# A helical minibinder at the surface of ribosome-binding factor A

The starting design is a 79-residue helical minibinder, and modelling cannot say with confidence how it sits on its target, bacterial ribosome-binding factor A.

Target sequence: MNLHQQKSLSLIRELAARFFRDQTSTKSLVTVTNCLPSRDGKKVTILITVLPEKFEAEALFFARRHRTELREFIKTHSRLQILPFFEVELDLIEKGWNLADKVKDNGKKLKKK

Starting design: QLLNFAAGSGTPMMRRLARHAYRFVEFAAERPLSEEERRLFRQIIASIRRYIDAYADDPENREVIRMLEELIAELEEEL

Predicted starting complex, target first:
Amino acid sequence: MNLHQQKSLSLIRELAARFFRDQTSTKSLVTVTNCLPSRDGKKVTILITVLPEKFEAEALFFARRHRTELREFIKTHSRLQILPFFEVELDLIEKGWNLADKVKDNGKKLKKK
Amino acid sequence: QLLNFAAGSGTPMMRRLARHAYRFVEFAAERPLSEEERRLFRQIIASIRRYIDAYADDPENREVIRMLEELIAELEEEL
């Protein structure tokens, strides 16, 4: 990934975060954690986390339904000439890590810290 | 074999991803996975493959990508 592509992805990440912040309900917090290009460069996958977890499905459904609006938002708030198609997915790396961490110490729980 | 990825180079983000993948393998090897856990780990594997694809042409990440592919294979054996 070259430096120009990295700068474009950082801008896309920032604008996507702004879009979702402006569109979210007061019930949940949607955070953009990463943007990953496909190998052919035609697609960018925007990874999100949602708190509390019970709103993940709702937030993901909303994000997927509004991909065209997200693309138009990024188009109008940037100088990017050519935009990829956007997909939105949950960032499951953090969720899986939290699950694995919980099992690590089943027999004894550290209080505080 | 898995300890060797700690000696390899890679960007900080990709090294962190490899540490997560290592923990996922450890978690999956400790006990039988529930069906919900299997579905989650299949999605996690797909996510790791997206990272591999995003950095496939980056020579700094060549070694950590090789280790990620090995860790994915181990995780798939547990599913």

All structures here are predicted, and each outcome is computed from the modelled interface rather than measured. Every mutant is made from, and compared with, the baseline, meaning the best design up to that point.

## The first helix beside the target's strands

Binding affinity following M13->E, in the binder's first helix, is predicted to be far higher. The previously uncertain complex takes on a defined arrangement, with the glutamate hydrogen-bonded to N34 on a target strand. The gain could stem from that bond or simply from having a polar residue in place of methionine. This mutant becomes the baseline.

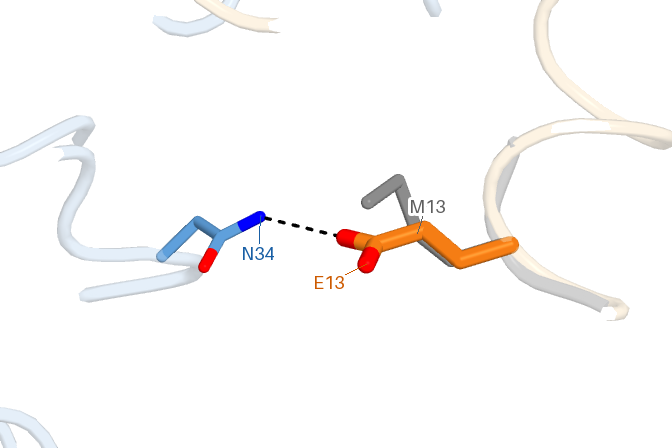
M13->E beside target N34, with the old side chain in gray, the new one in orange and the target residue in blue. Here and below, any dashes link polar atoms that lie close in one sampled model; the discussion ignores those that don't recur across predictions.

## Along the target's helix, from L92 toward K108

With L40->S applied in the binder's second helix, binding is expected to be reduced. Leucine rests against target L92, whereas the small, polar serine finds no lasting partner. Binder R23, F24 and F27 also lose contacts, which suggests that L40 helps seat the first helix as well as its own.

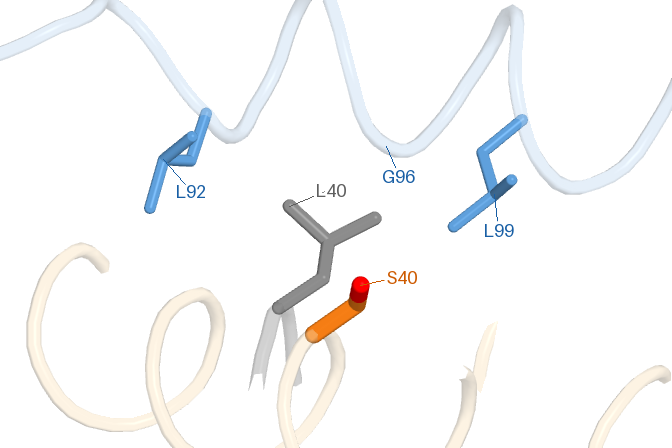
L40->S, shown with target L92, G96 and L99.

Under E30->D, at the end of the binder's first helix, the modelled interface becomes weaker. Glutamate forms a salt bridge with target K108; aspartate keeps the charge but, being a methylene shorter, apparently cannot reach. Binder R23 also parts from target A100, and binder L40 from target L92.

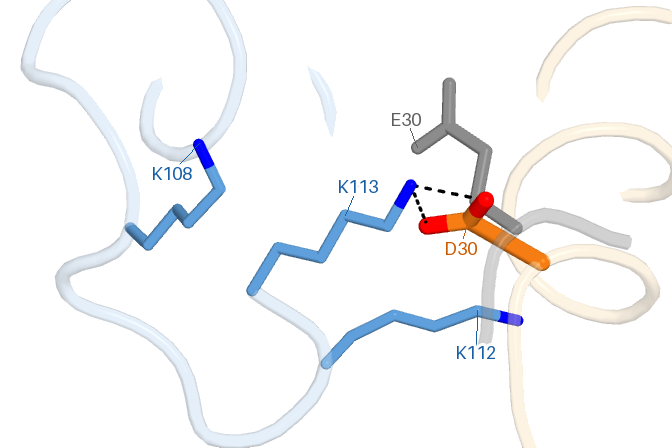
E30->D, shown with target K108, K112 and K113.

Predicted affinity following I44->M, in the second helix, turns out lower. Methionine retains isoleucine's contact with target L92 and extends to G96, but binder R23, F24 and L40 give up interactions. The longer, more flexible chain may gain its extra reach by displacing its neighbours.

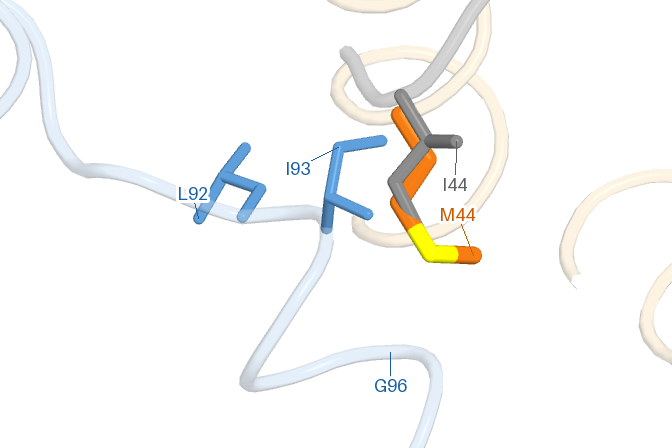
I44->M near target L92, I93 and G96.

With E30->R applied, computed binding is reduced. The salt bridge to target K108 disappears, as expected when a positive side chain replaces the acid facing a lysine, and arginine finds no steady alternative. Binder R23 loses its hold on target A100, and binder Y55 leaves target M1.

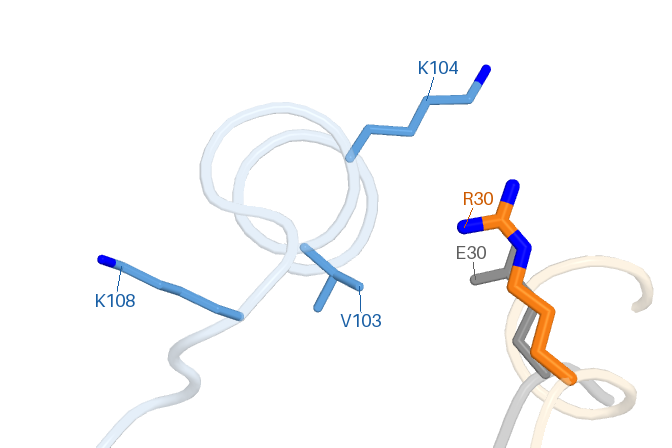
E30->R near target V103, K104 and K108.

Under L40->E, the interface is predicted to weaken. Glutamate fails to reproduce leucine's contact with target L92, probably because a carboxylate is poorly accommodated against hydrocarbon. Binder D53 now meets target R39, but binder F24 separates from target I93, and the hydrogen bond from binder R23 to the target backbone at A100 breaks.

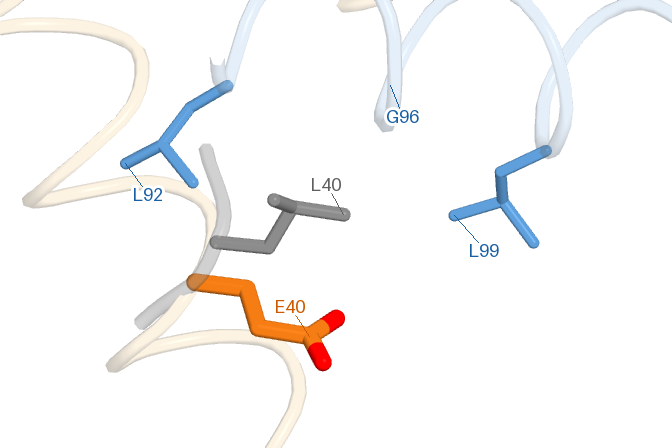
L40->E with target L92, G96 and L99.

Affinity following E30->K is computed to be lower. The bridge to target K108 is lost again, along with binder R23's contacts to target A100. Since aspartate, arginine and lysine all fall short, this position seems to need both the negative charge and the length of glutamate.

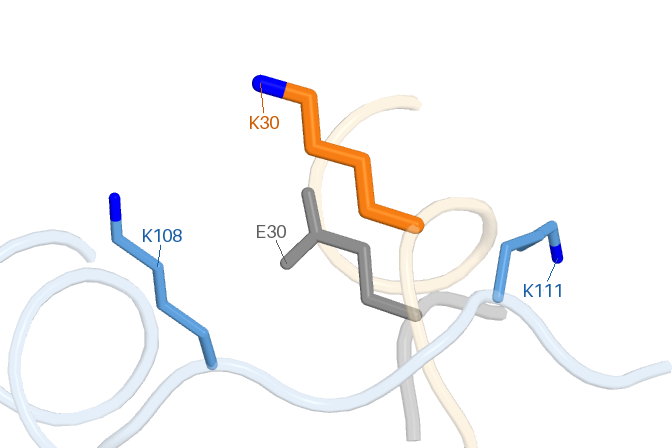
E30->K beside target K108 and K111.

With F24->V applied in the first helix, modelled binding is reduced. The phenyl ring lies across target I93, G96 and W97, where glycine's lack of a side chain plausibly leaves room for a large group. Valine only grazes target W97 and A100 and seems too small to fill that space. Nearby binder residues R23 and F27 lose contacts too.

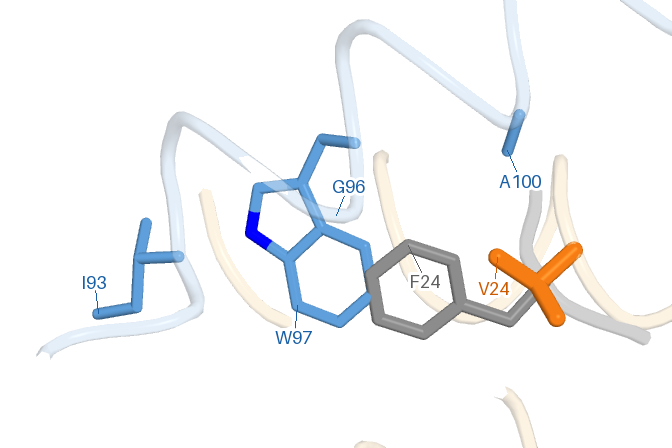
F24->V among target I93, G96, W97 and A100.

Under R31->N, in the loop after the binder's first helix, the interface is expected to become weaker. Arginine merely brushes target V103, and asparagine makes no persistent contact. So small a local change explains little, but binder R23 and F24 lose target A100 and I93 respectively, so the loop may influence how the helix lies.

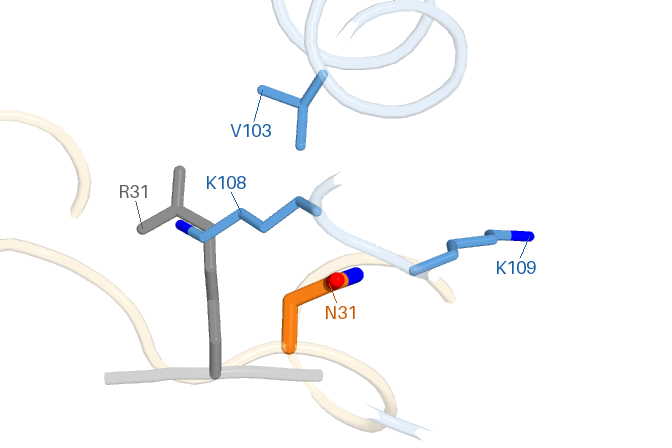
R31->N with target V103, K108 and K109.

Predicted affinity following L40->H is far lower. Where leucine lay against target L92, histidine leaves the whole binder without a reliable placement. Its rigid, polar ring may fit this hydrophobic site badly, although there are no dependable contacts from which to judge. The baseline still carries only M13->E.

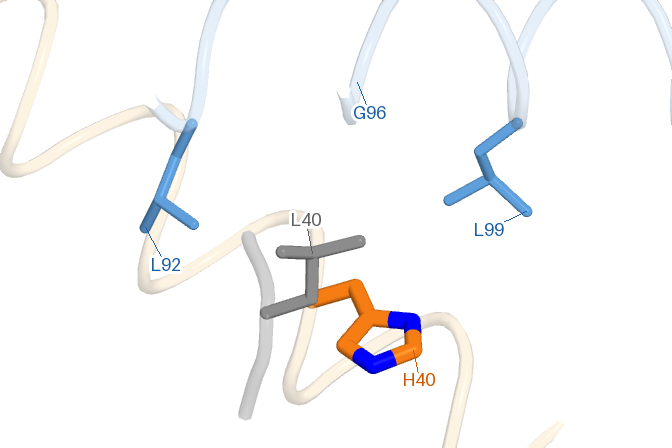
L40->H, drawn with target L92, G96 and L99.

## The target surface around E94 and K95

With H20->K applied in the first helix, binding is predicted to be greatly enhanced. Histidine lies against target I93 and W97. Lysine gives up the former, keeps the latter and forms a salt bridge with target E94. Its hydrocarbon stem can evidently follow the tryptophan ring while its charged tip reaches the acid. The swap joins M13->E in the baseline.

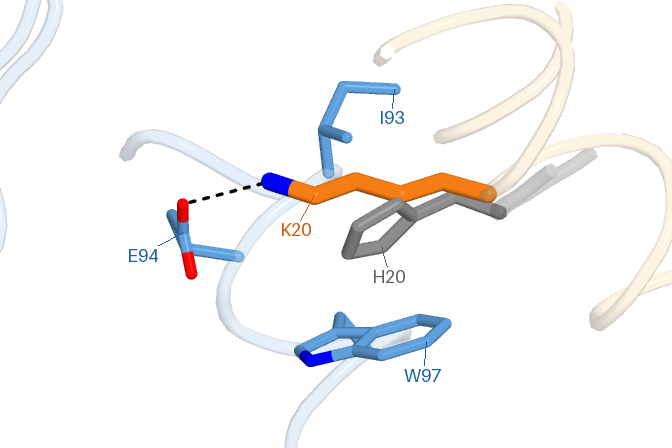
H20->K beside target I93, E94 and W97.

Under K20->I, the computed interface becomes far weaker. Isoleucine still touches target W97 but cannot pair with E94, which supports the view that charge underlies lysine's advantage. Binder R23 trades its hydrogen bond to the target's A100 backbone for a salt bridge with target D101, and binder F24 comes away from target I93 and W97. Lysine is retained.

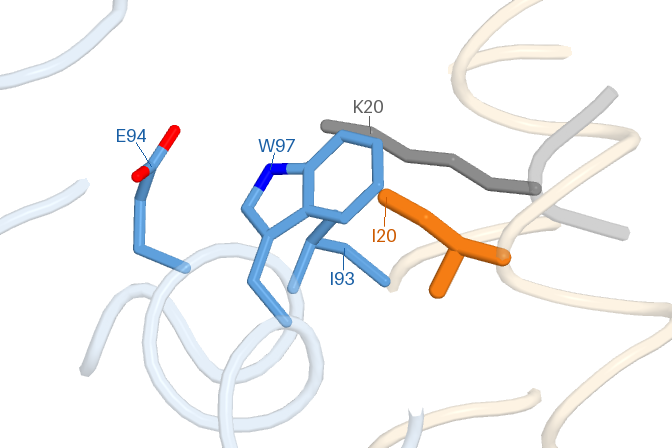
K20->I beside target I93, E94 and W97.

Modelled affinity following L40->V turns out far lower. In this baseline leucine contacts target L92 and K95, and valine holds neither; a new contact between binder D53 and target R39 does not compensate. Valine is nonpolar but shorter and branched close to the backbone, so leucine's reach and shape appear to matter beyond hydrophobicity alone.

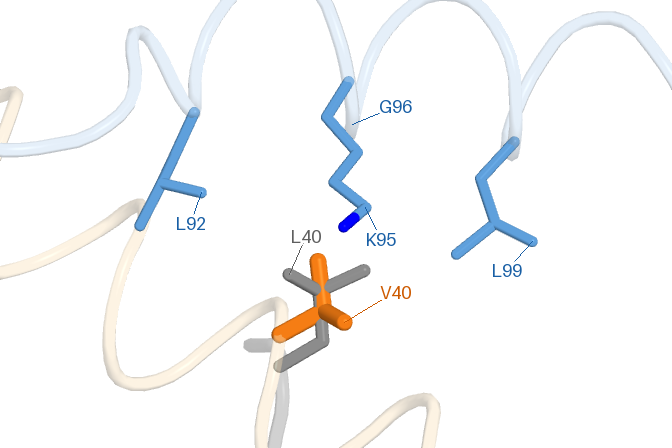
L40->V with target L92, K95, G96 and L99.

## The target's strands and the binder's periphery

With A54->I applied in the second helix, binding is expected to be enhanced. Both residues sit against L36 and P37 on a target strand, but isoleucine presumably covers this nonpolar patch more fully. Binder R50 also gains a hydrogen bond to target T45 and a salt bridge with target E89, while binder Y51 loses touch with target L47. The swap is carried into the baseline.

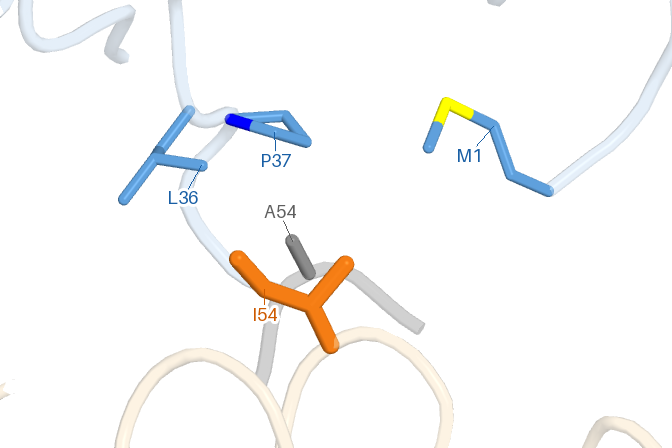
A54->I near target M1, L36 and P37.

Under Y55->S, also in the second helix, the predicted interface becomes neither appreciably stronger nor weaker. Serine gives up tyrosine's contact with target M1, and binder R50 no longer nestles against target T45. The ring's contact with the very start of the target chain thus seems to contribute little. The baseline keeps tyrosine.

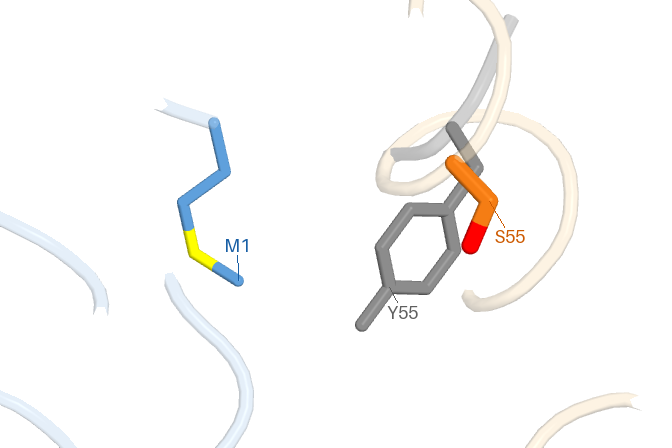
Y55->S beside target M1.

Computed affinity following A18->L, in the first helix, is essentially unchanged. Neither alanine nor leucine engages the target consistently, so the added hydrophobic surface probably has nothing to bury itself against at the interface. The swap is not adopted.

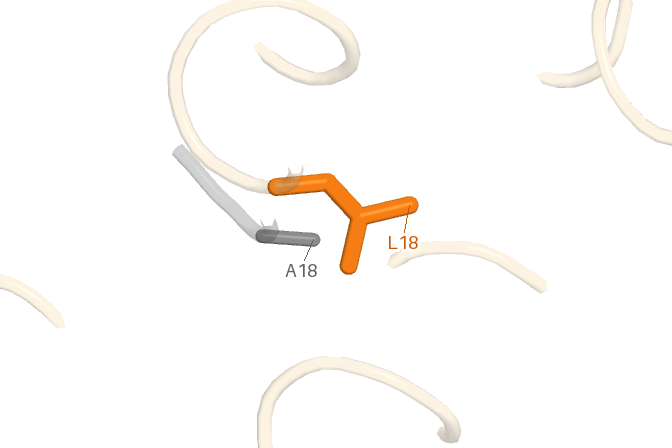
A18->L, with no target residue near enough to be drawn.

With D57->L applied in the loop after the second helix, predicted binding is roughly maintained. Neither side chain has a regular partner on the target, which may be why even exchanging a charge for a hydrocarbon makes little difference. Aspartate stays in the baseline.

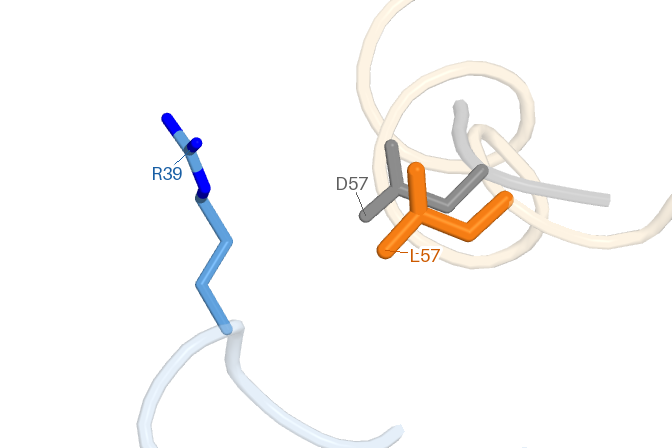
D57->L, shown with target R39.

Under I54->M, the modelled interface becomes weaker. Methionine meets target L36 and P37 just as isoleucine does, while binder R50 loses its close fit against target T45. That loss is tolerated in Y55->S, so the contacts alone do not explain the result. Isoleucine's stiffer, branched shape may suit the patch better.

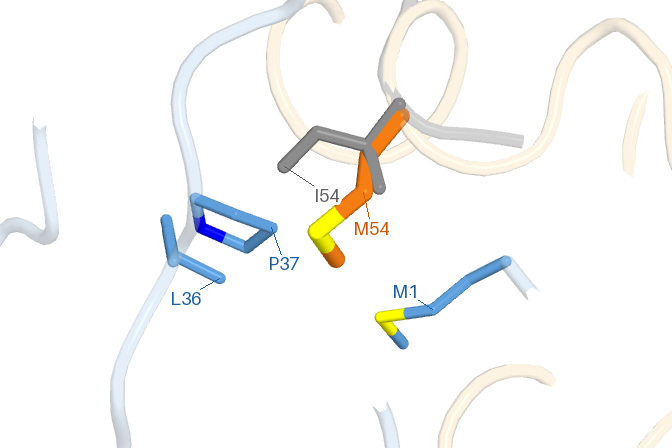
I54->M near target M1, L36 and P37.

Affinity following E13->T is predicted to be about the same. Threonine drops the hydrogen bond to target N34 and makes no steady contact in its place. That bond therefore appears dispensable in this baseline, and the earlier gain from M13->E may owe more to the removal of methionine. Glutamate is kept.

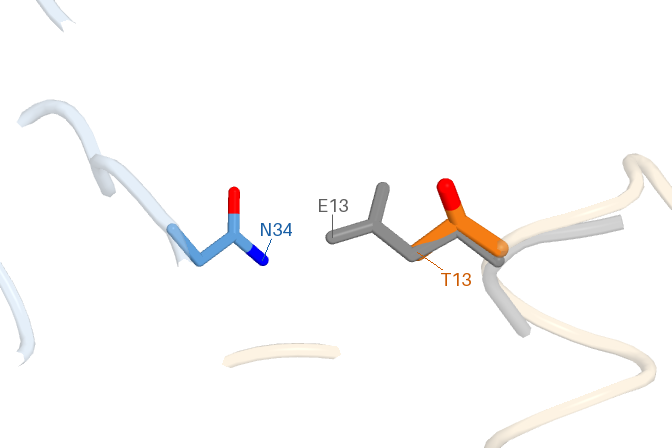
E13->T beside target N34.

## The interface as a whole

The best design overall is M13->E/H20->K/A54->I. It has a confidently modelled interface and is predicted to bind far better than the starting design.

Final sequence: QLLNFAAGSGTPEMRRLARKAYRFVEFAAERPLSEEERRLFRQIIASIRRYIDIYADDPENREVIRMLEELIAELEEEL

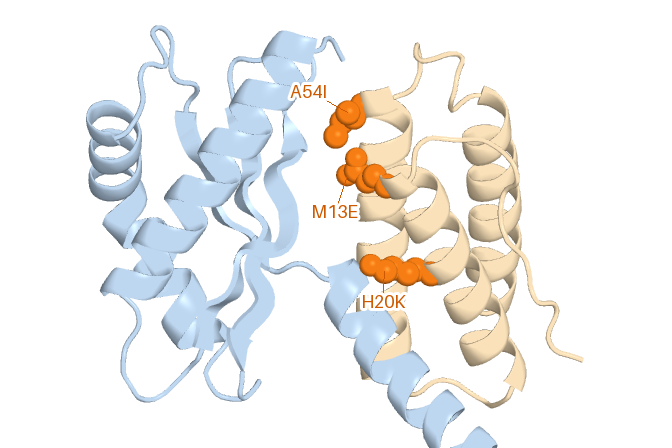
The whole final complex, with the target in pale blue, the binder in pale orange and the side chains from M13->E/H20->K/A54->I as orange spheres.

The predictions favor a binder that covers the exposed face of the target helix from L92 to V103 with closely fitted nonpolar side chains. On the binder this means a large aromatic at 24, leucine at 40 and isoleucine rather than methionine at 44. Binder L17, F27 and I48 extend that surface, though their importance is untested. Complementary charges are favored alongside it: lysine at 20 for target E94, and glutamate at 30, although its bridge to target K108 is seen in an earlier baseline and is not among the final contacts. Many of the poorer mutants lose binder R23's hydrogen bond to the target backbone at A100, so that bond seems worth preserving.

Over the target's strands, the models prefer isoleucine at binder position 54, against target L36 and P37. Around it, binder R50 pairs with target T45 and E89, binder Y51 with target N34, and binder D53 with target R39. Binder position 13 is served by polar glutamate or threonine, while 18, 55 and 57 tolerate the swaps tried. The predictions argue against methionine at 13, a shorter or polar residue at 40, a small one at 24, an uncharged one at 20, a shortened or positive one at 30, and asparagine at 31.